# Side-chain preferences of an antibody Fv against a DUF4176 domain-containing protein

The target is a DUF4176 domain-containing protein from Eubacteriales.

Target sequence: MRIMNQKVEHKRYGIGTIFVLKGKKVYVAFGKLYGDMAFPYPKVFEGDMKLVNQELQEELMEELA

Starting Fv, with heavy (HC) and light (LC) chains each numbered sequentially: VH: QVQLVQSGAEVKKPGSSVKVSCKASGYDFIIYSIEWVRQAPGQGLEWMGIIRPAEGDIDYNQRFKGRVTITADESTSTAYMELSSLRSEDTAVYYCARFLYDNGELDNLWGQGTLVTVSS VL: DIVMTQTPLSLSVTPGQPASISCRSSQSVADDIGYNQLHWYLQKPGQSPQLLIYEASNRASGVPDRFSGSGSGTDFTLKISRVEAEDVGVYYCMQRLQYPPTFGQGTKLEIK

All structures and binding effects described here are predicted by computation, and none has been measured experimentally.

## The target loop at Lys32 and Leu33

The first candidate changes LC glutamine 37 to leucine in CDR-L1, where the glutamine only grazes target Arg12. Engineered into the starting design, the mutation is predicted to tighten binding, and it is carried forward. The leucine rests against target Leu33, a pairing that probably shields hydrophobic surface from water.

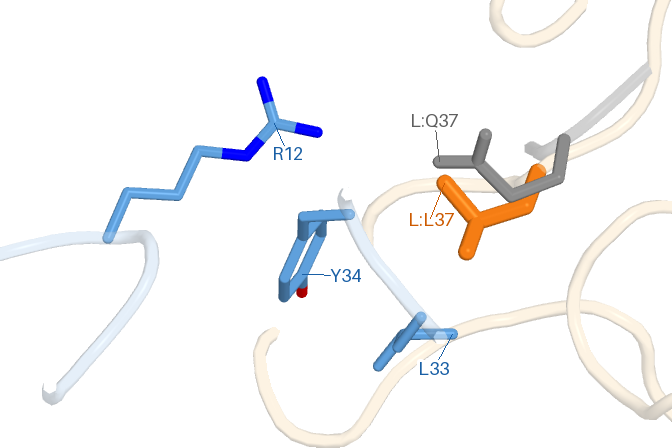
LC glutamine 37 (gray) to leucine (orange), with target Arg12, Leu33 and Tyr34 in blue. Throughout, dashed lines are the polar contacts of just the one model drawn; some don't hold up in repeat predictions, and the text doesn't count them.

In CDR-H2, HC aspartate 57 to glutamate lengthens a side chain in marginal contact with target Lys32. The mutation likely leaves complex formation unaffected and is not kept. The glutamate finds no lasting partner, suggesting that neither acid contributes much.

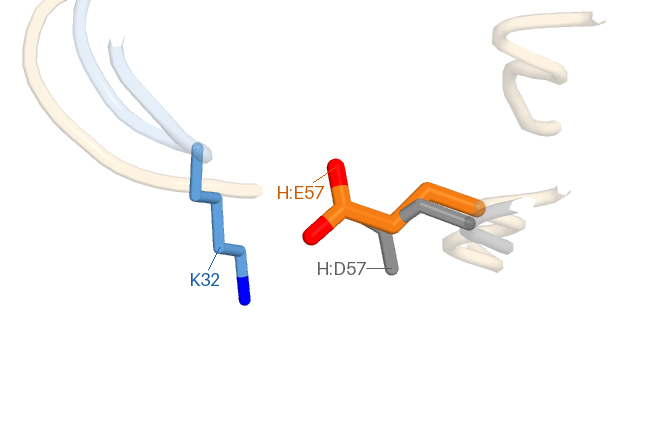
HC aspartate 57 to glutamate, shown with target Lys32.

## CDR-H3 and CDR-H2 against the target's strands and loops

HC leucine 100 to aspartate replaces a CDR-H3 residue lying against target Asp36 and Met37. Carrying this mutation, the binder is expected to attach less firmly, so leucine stays. The aspartate makes no stable contact; elsewhere, HC Ile31 gains contact with target Val20, while HC Asp59 loses its packing against target Lys32. A short carboxylate is probably a poor substitute for a hydrophobic group beside an acidic target residue.

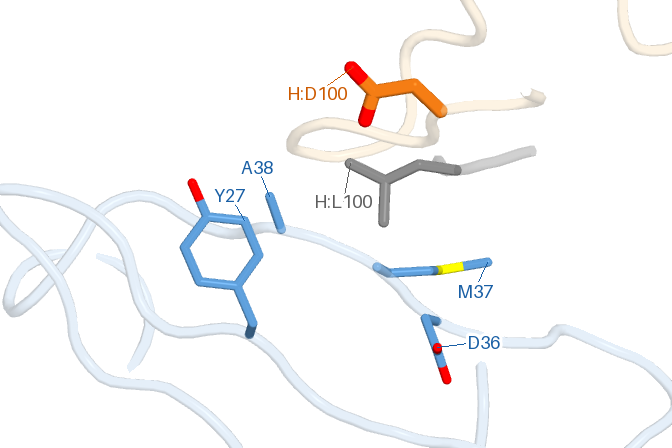
HC leucine 100 to aspartate, with target Tyr27, Asp36, Met37 and Ala38.

HC leucine 100 to glutamate is evaluated at the same Asp36 and Met37 patch of the target, and the result is a looser predicted binder than the best design so far. Glutamate also fails to engage, and HC Glu55 loses contact with target Ala29. Since both acids fare poorly, the problem appears to be chemistry more than reach, and leucine is retained.

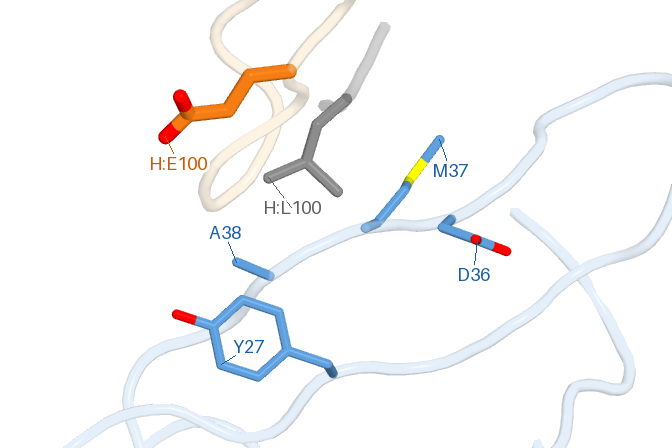
HC leucine 100 to glutamate, with target Tyr27, Asp36, Met37 and Ala38.

HC aspartate 59 to tyrosine alters a CDR-H2 residue that lies against target Lys32 and forms a salt bridge with it. Judged against the best design so far, this variant's modelled hold is looser, and it is set aside. Tyrosine keeps no steady contact, so the lost charge pair is the likely cost. HC Glu55 also moves away from target Ala29 and Asp36.

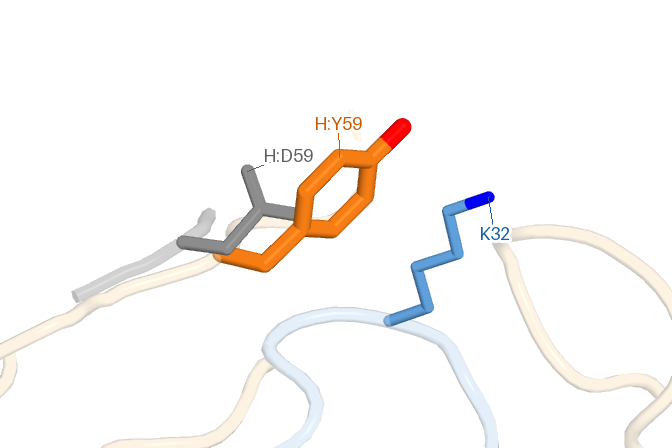
HC aspartate 59 to tyrosine, shown with target Lys32.

The next candidate combines HC alanine 54 to lysine with HC aspartate 57 to arginine; the alanine sits against target Phe19, and the aspartate skims Lys32. Introduced into the best design so far, the pair is predicted to loosen binding and is dropped. Lysine still meets target Phe19, the new arginine brushes target Gly31, and HC Arg52 gains contact with target Asp36. Added positive charge near target Lys32 may be unfavorable, but neither mutation can be blamed alone.

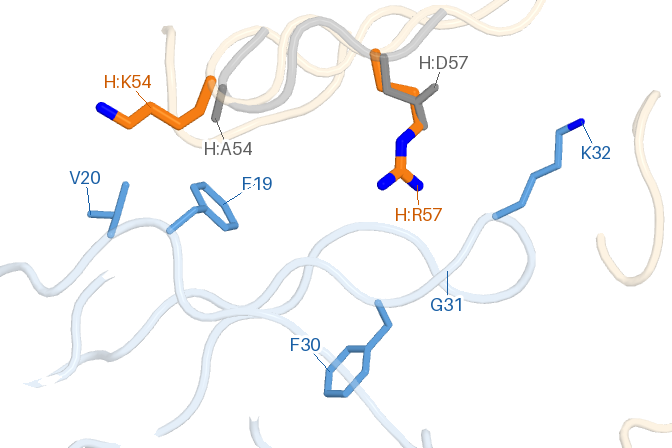
HC alanine 54 to lysine and aspartate 57 to arginine, with target Phe19, Gly31 and Lys32.

HC glycine 104 to valine adds a branched side chain where CDR-H3 only just reaches target Tyr13. The mutation likely disfavors complex formation severely and is rejected. No reliable bound arrangement emerges, so its contacts are unknown. Valine may lack room, or the loop may need a backbone conformation that favors glycine.

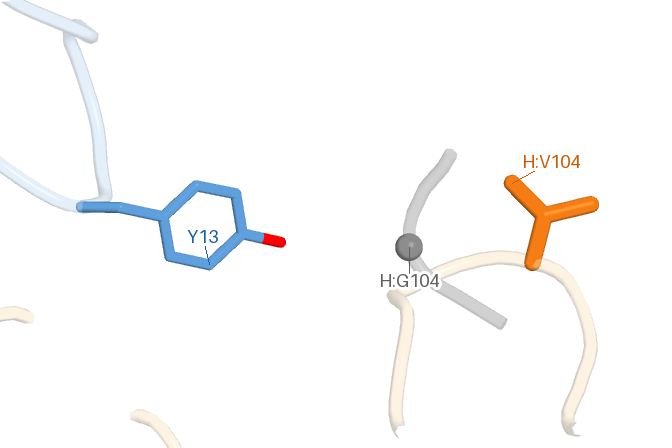
HC glycine 104 to valine, laid onto the earlier design's pose beside target Tyr13.

## CDR-L3 beside target Leu33

LC leucine 97 to arginine replaces a residue in glancing contact with target Leu33. With this mutation, the binder is expected to attach more firmly, and it becomes the best design so far. Arginine touches the same residue just as lightly, so the contacts do not explain the gain.

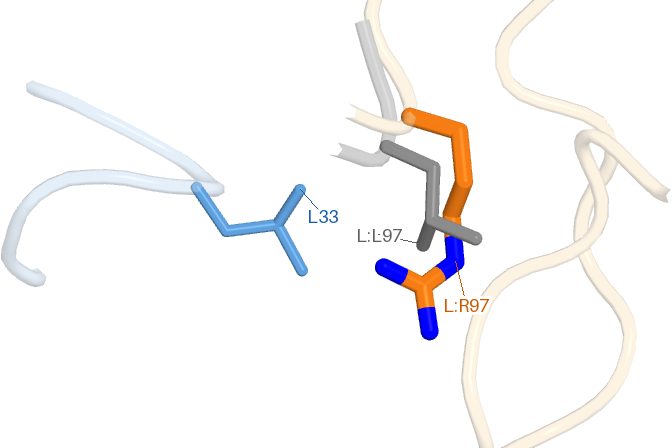
LC leucine 97 to arginine, shown with target Leu33.

## CDR-H3 and CDR-H1 around target Lys25 and Tyr27

HC aspartate 102 to glutamate is evaluated at a position that forms a salt bridge with target Lys25 and leans on Ala38. The result is a looser computed binder than the best design so far, and aspartate stays. Glutamate preserves both interactions and adds packing against target Lys25, leaving the loss unexplained by contacts; its more flexible side chain may cost more to order.

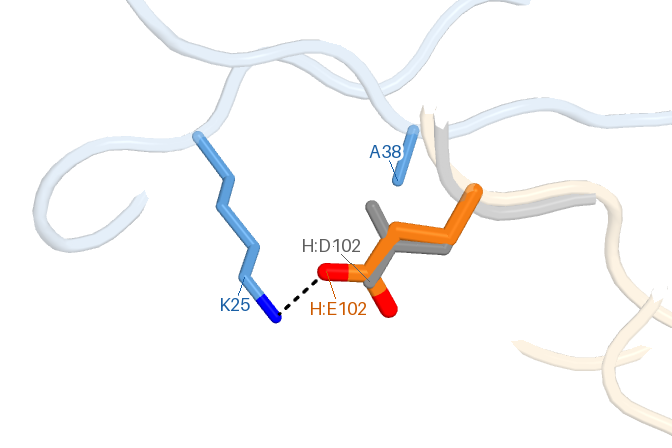
HC aspartate 102 to glutamate, with target Lys25 and Ala38.

HC isoleucine 31 to leucine comes together with HC phenylalanine 99 to lysine. The isoleucine, in CDR-H1, contacts target Tyr27, whereas the phenylalanine, in CDR-H3, has no consistent target partner. Compared with the best design so far, the variant's predicted hold is firmer, and both mutations are kept. Leucine spans target Val20 and Tyr27, and lysine hydrogen-bonds to the backbone of target Tyr34. HC Leu100 also gains target Tyr27 and HC Tyr101 adds a backbone hydrogen bond with target Asp36, although HC Asp102 loses contact with target Ala38. CDR-H3 may be seated better, but the credit cannot be divided.

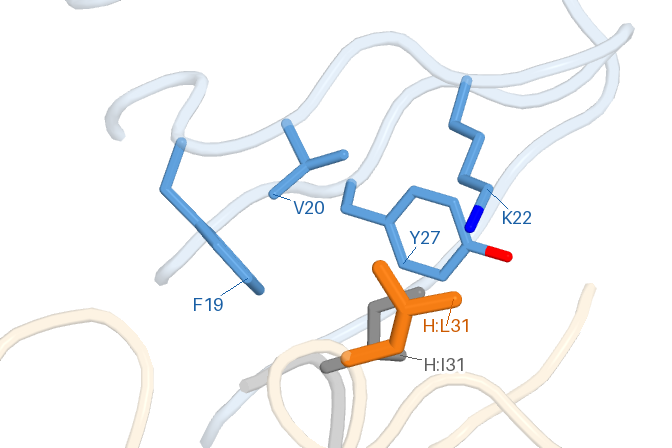
HC isoleucine 31 to leucine, with target Phe19, Val20, Lys22 and Tyr27.

HC leucine 31 to phenylalanine enlarges the residue covering target Val20 and Tyr27, while HC serine 33 to aspartate changes one at the edge of target Asp36. Engineered into the best design so far, the pair loosens predicted binding and is discarded. Phenylalanine keeps both contacts and reaches target Lys22, but HC Leu100 loses target Tyr27, and the new aspartate lies close to target Asp36. Repulsion, crowding or both could be responsible.

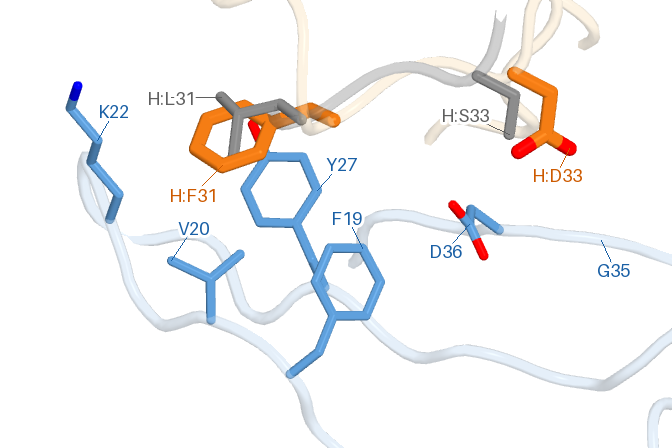
HC leucine 31 to phenylalanine and serine 33 to aspartate, with target Val20, Lys22, Tyr27 and Asp36.

## CDR-H2 and CDR-H1 across the target's strands

HC arginine 52 to tyrosine is paired with LC arginine 97 to phenylalanine. The HC arginine lies against target Asp36 in a salt bridge, and the LC arginine grazes target Leu33. Together the mutations likely leave complex formation unaffected, and neither is adopted. Tyrosine covers target Gly35 and Asp36, while phenylalanine remains marginal to Leu33. Unless opposing effects cancel, neither positive charge appears essential.

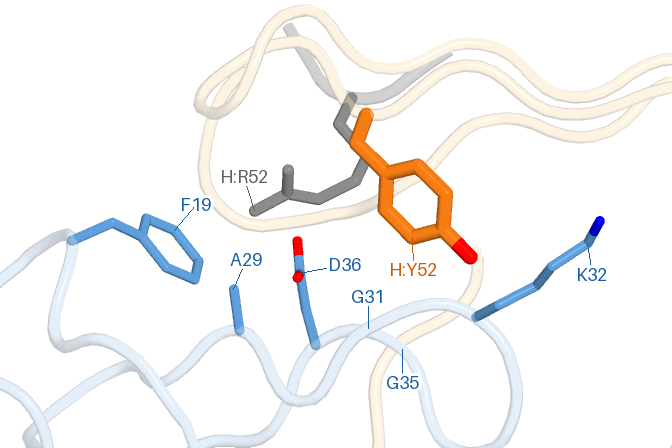
HC arginine 52 to tyrosine, with target residues including Gly35 and Asp36.

HC glutamate 55 to phenylalanine replaces a residue now only skimming target Phe19. Carrying it, the binder is expected to attach with about equal firmness, so glutamate remains. The ring settles against target Phe19 and Ala29, but perhaps buries too little surface to matter.

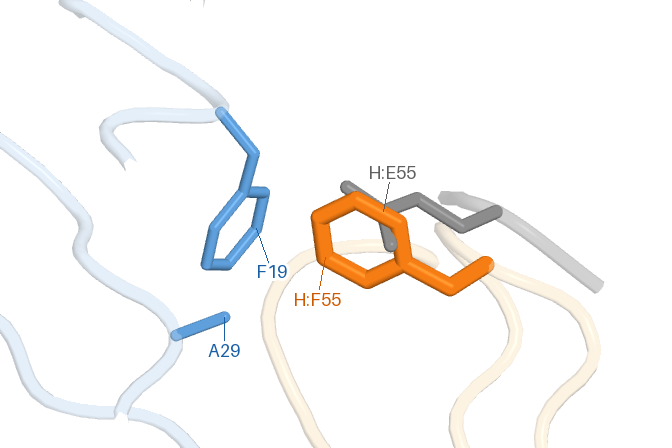
HC glutamate 55 to phenylalanine, with target Phe19 and Ala29.

HC aspartate 28 to leucine is evaluated where CDR-H1 forms a salt bridge with target Lys22. The resulting binder is predicted to be about as tight as the best design so far, which stands. Leucine lies along the lysine, so nonpolar contact may compensate for the lost ion pair.

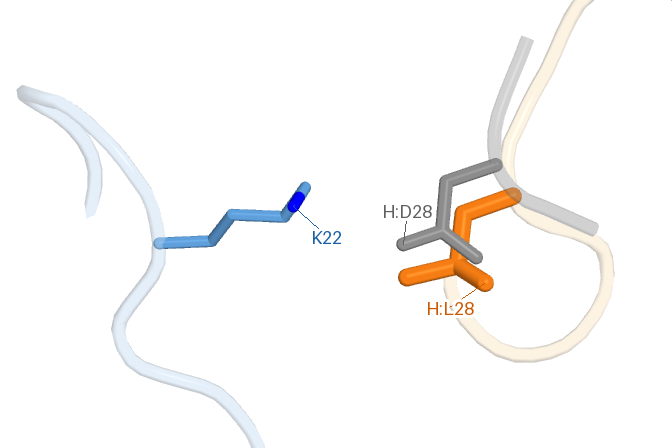
HC aspartate 28 to leucine, shown with target Lys22.

HC arginine 52 to serine shortens the residue paired with target Asp36. Judged against the best design so far, the variant's modelled hold is neither firmer nor looser, and arginine stays. The new serine scarcely reaches target Asp36, but HC Ser33 now hydrogen-bonds to it, possibly standing in for the salt bridge.

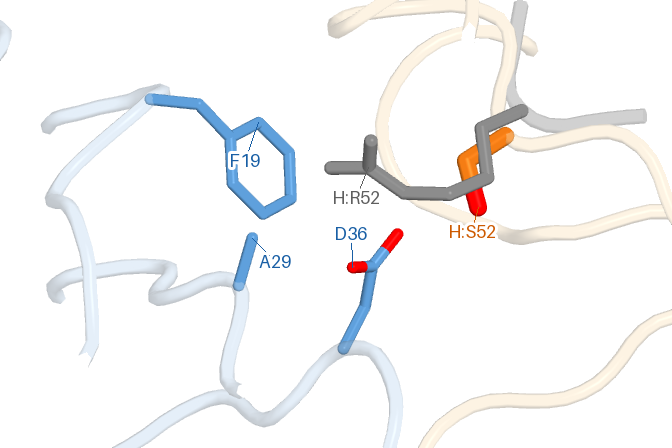
HC arginine 52 to serine, with target Phe19, Ala29 and Asp36.

HC leucine 31 to alanine, over target Val20 and Tyr27, accompanies HC arginine 52 to phenylalanine, at target Asp36. Built into the best design so far, the mutations are predicted to preserve binding and are not retained. Alanine still contacts target Tyr27, HC Ile30 takes over target Val20, and phenylalanine covers target Gly35 and Asp36. Neighboring residues seem able to share this packing.

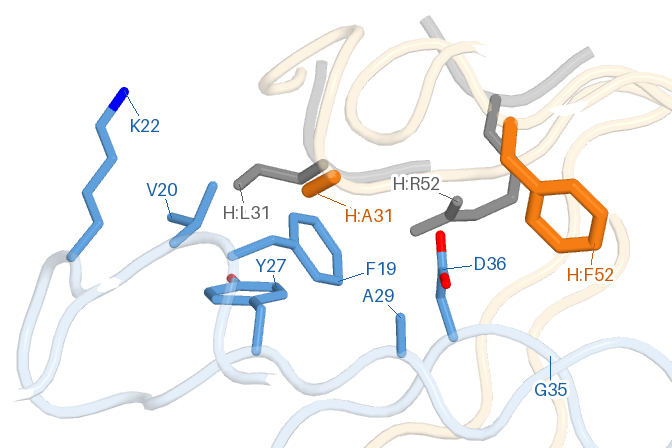
HC leucine 31 to alanine and arginine 52 to phenylalanine, with target Val20, Tyr27, Gly35 and Asp36.

HC leucine 31 to valine places a smaller branched residue over target Val20 and Tyr27. The mutation likely leaves complex formation unchanged, and leucine is kept. Valine maintains both contacts, suggesting that this patch accepts aliphatic groups of different sizes.

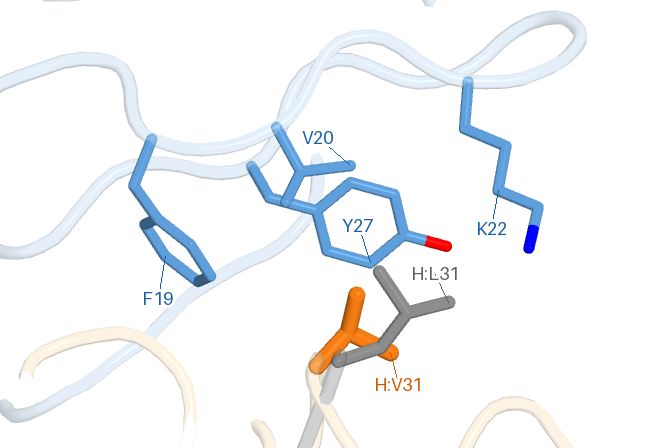
HC leucine 31 to valine, with target Phe19, Val20, Lys22 and Tyr27.

## The whole interface

The best design overall carries LC glutamine 37 to leucine, LC leucine 97 to arginine, HC isoleucine 31 to leucine and HC phenylalanine 99 to lysine. Its interface is modelled with confidence, and its predicted binding is far better than that of the start.

Final sequence: VH: QVQLVQSGAEVKKPGSSVKVSCKASGYDFILYSIEWVRQAPGQGLEWMGIIRPAEGDIDYNQRFKGRVTITADESTSTAYMELSSLRSEDTAVYYCARKLYDNGELDNLWGQGTLVTVSS VL: DIVMTQTPLSLSVTPGQPASISCRSSQSVADDIGYNLLHWYLQKPGQSPQLLIYEASNRASGVPDRFSGSGSGTDFTLKISRVEAEDVGVYYCMQRRQYPPTFGQGTKLEIK

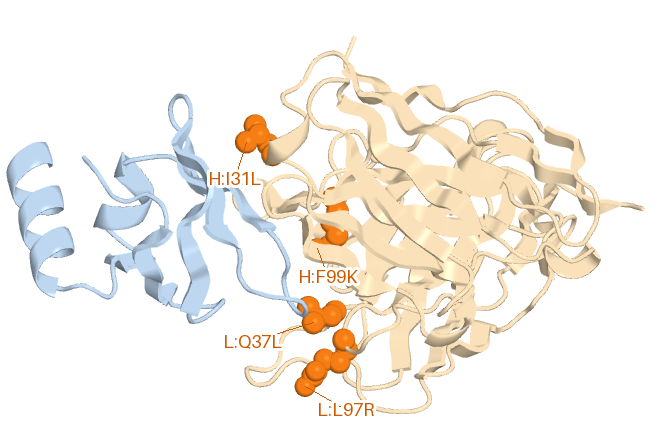
The final complex, with the target in pale blue, the binder in pale orange and side chains that differ from the start as orange spheres.

The predictions favor a binder whose CDR-H3 runs along the target strand from Asp36 to Pro40, with backbone hydrogen bonds from HC Tyr101 and Asn103. They prefer hydrophobic leucine at HC 100, glycine at HC 104, and aspartates at HC 102 and 59 facing target Lys25 and Lys32, respectively. An aliphatic residue at HC 31 is favored in combination with lysine at HC 99, which reaches the target backbone. Leucine at LC 37 suits target Leu33, and arginine outperforms leucine at LC 97 for unclear reasons. LC Ile33, Tyr35 and Glu55 surround target Arg12, although their importance is untested.

HC 28, 52 and 55 tolerate quite different side chains without predicted gain. The predictions argue against acids at HC 100, a longer acid at HC 102, tyrosine at HC 59 and especially valine at HC 104. They also disfavor two combinations: basic residues at HC 54 and 57, and phenylalanine at HC 31 with aspartate at HC 33.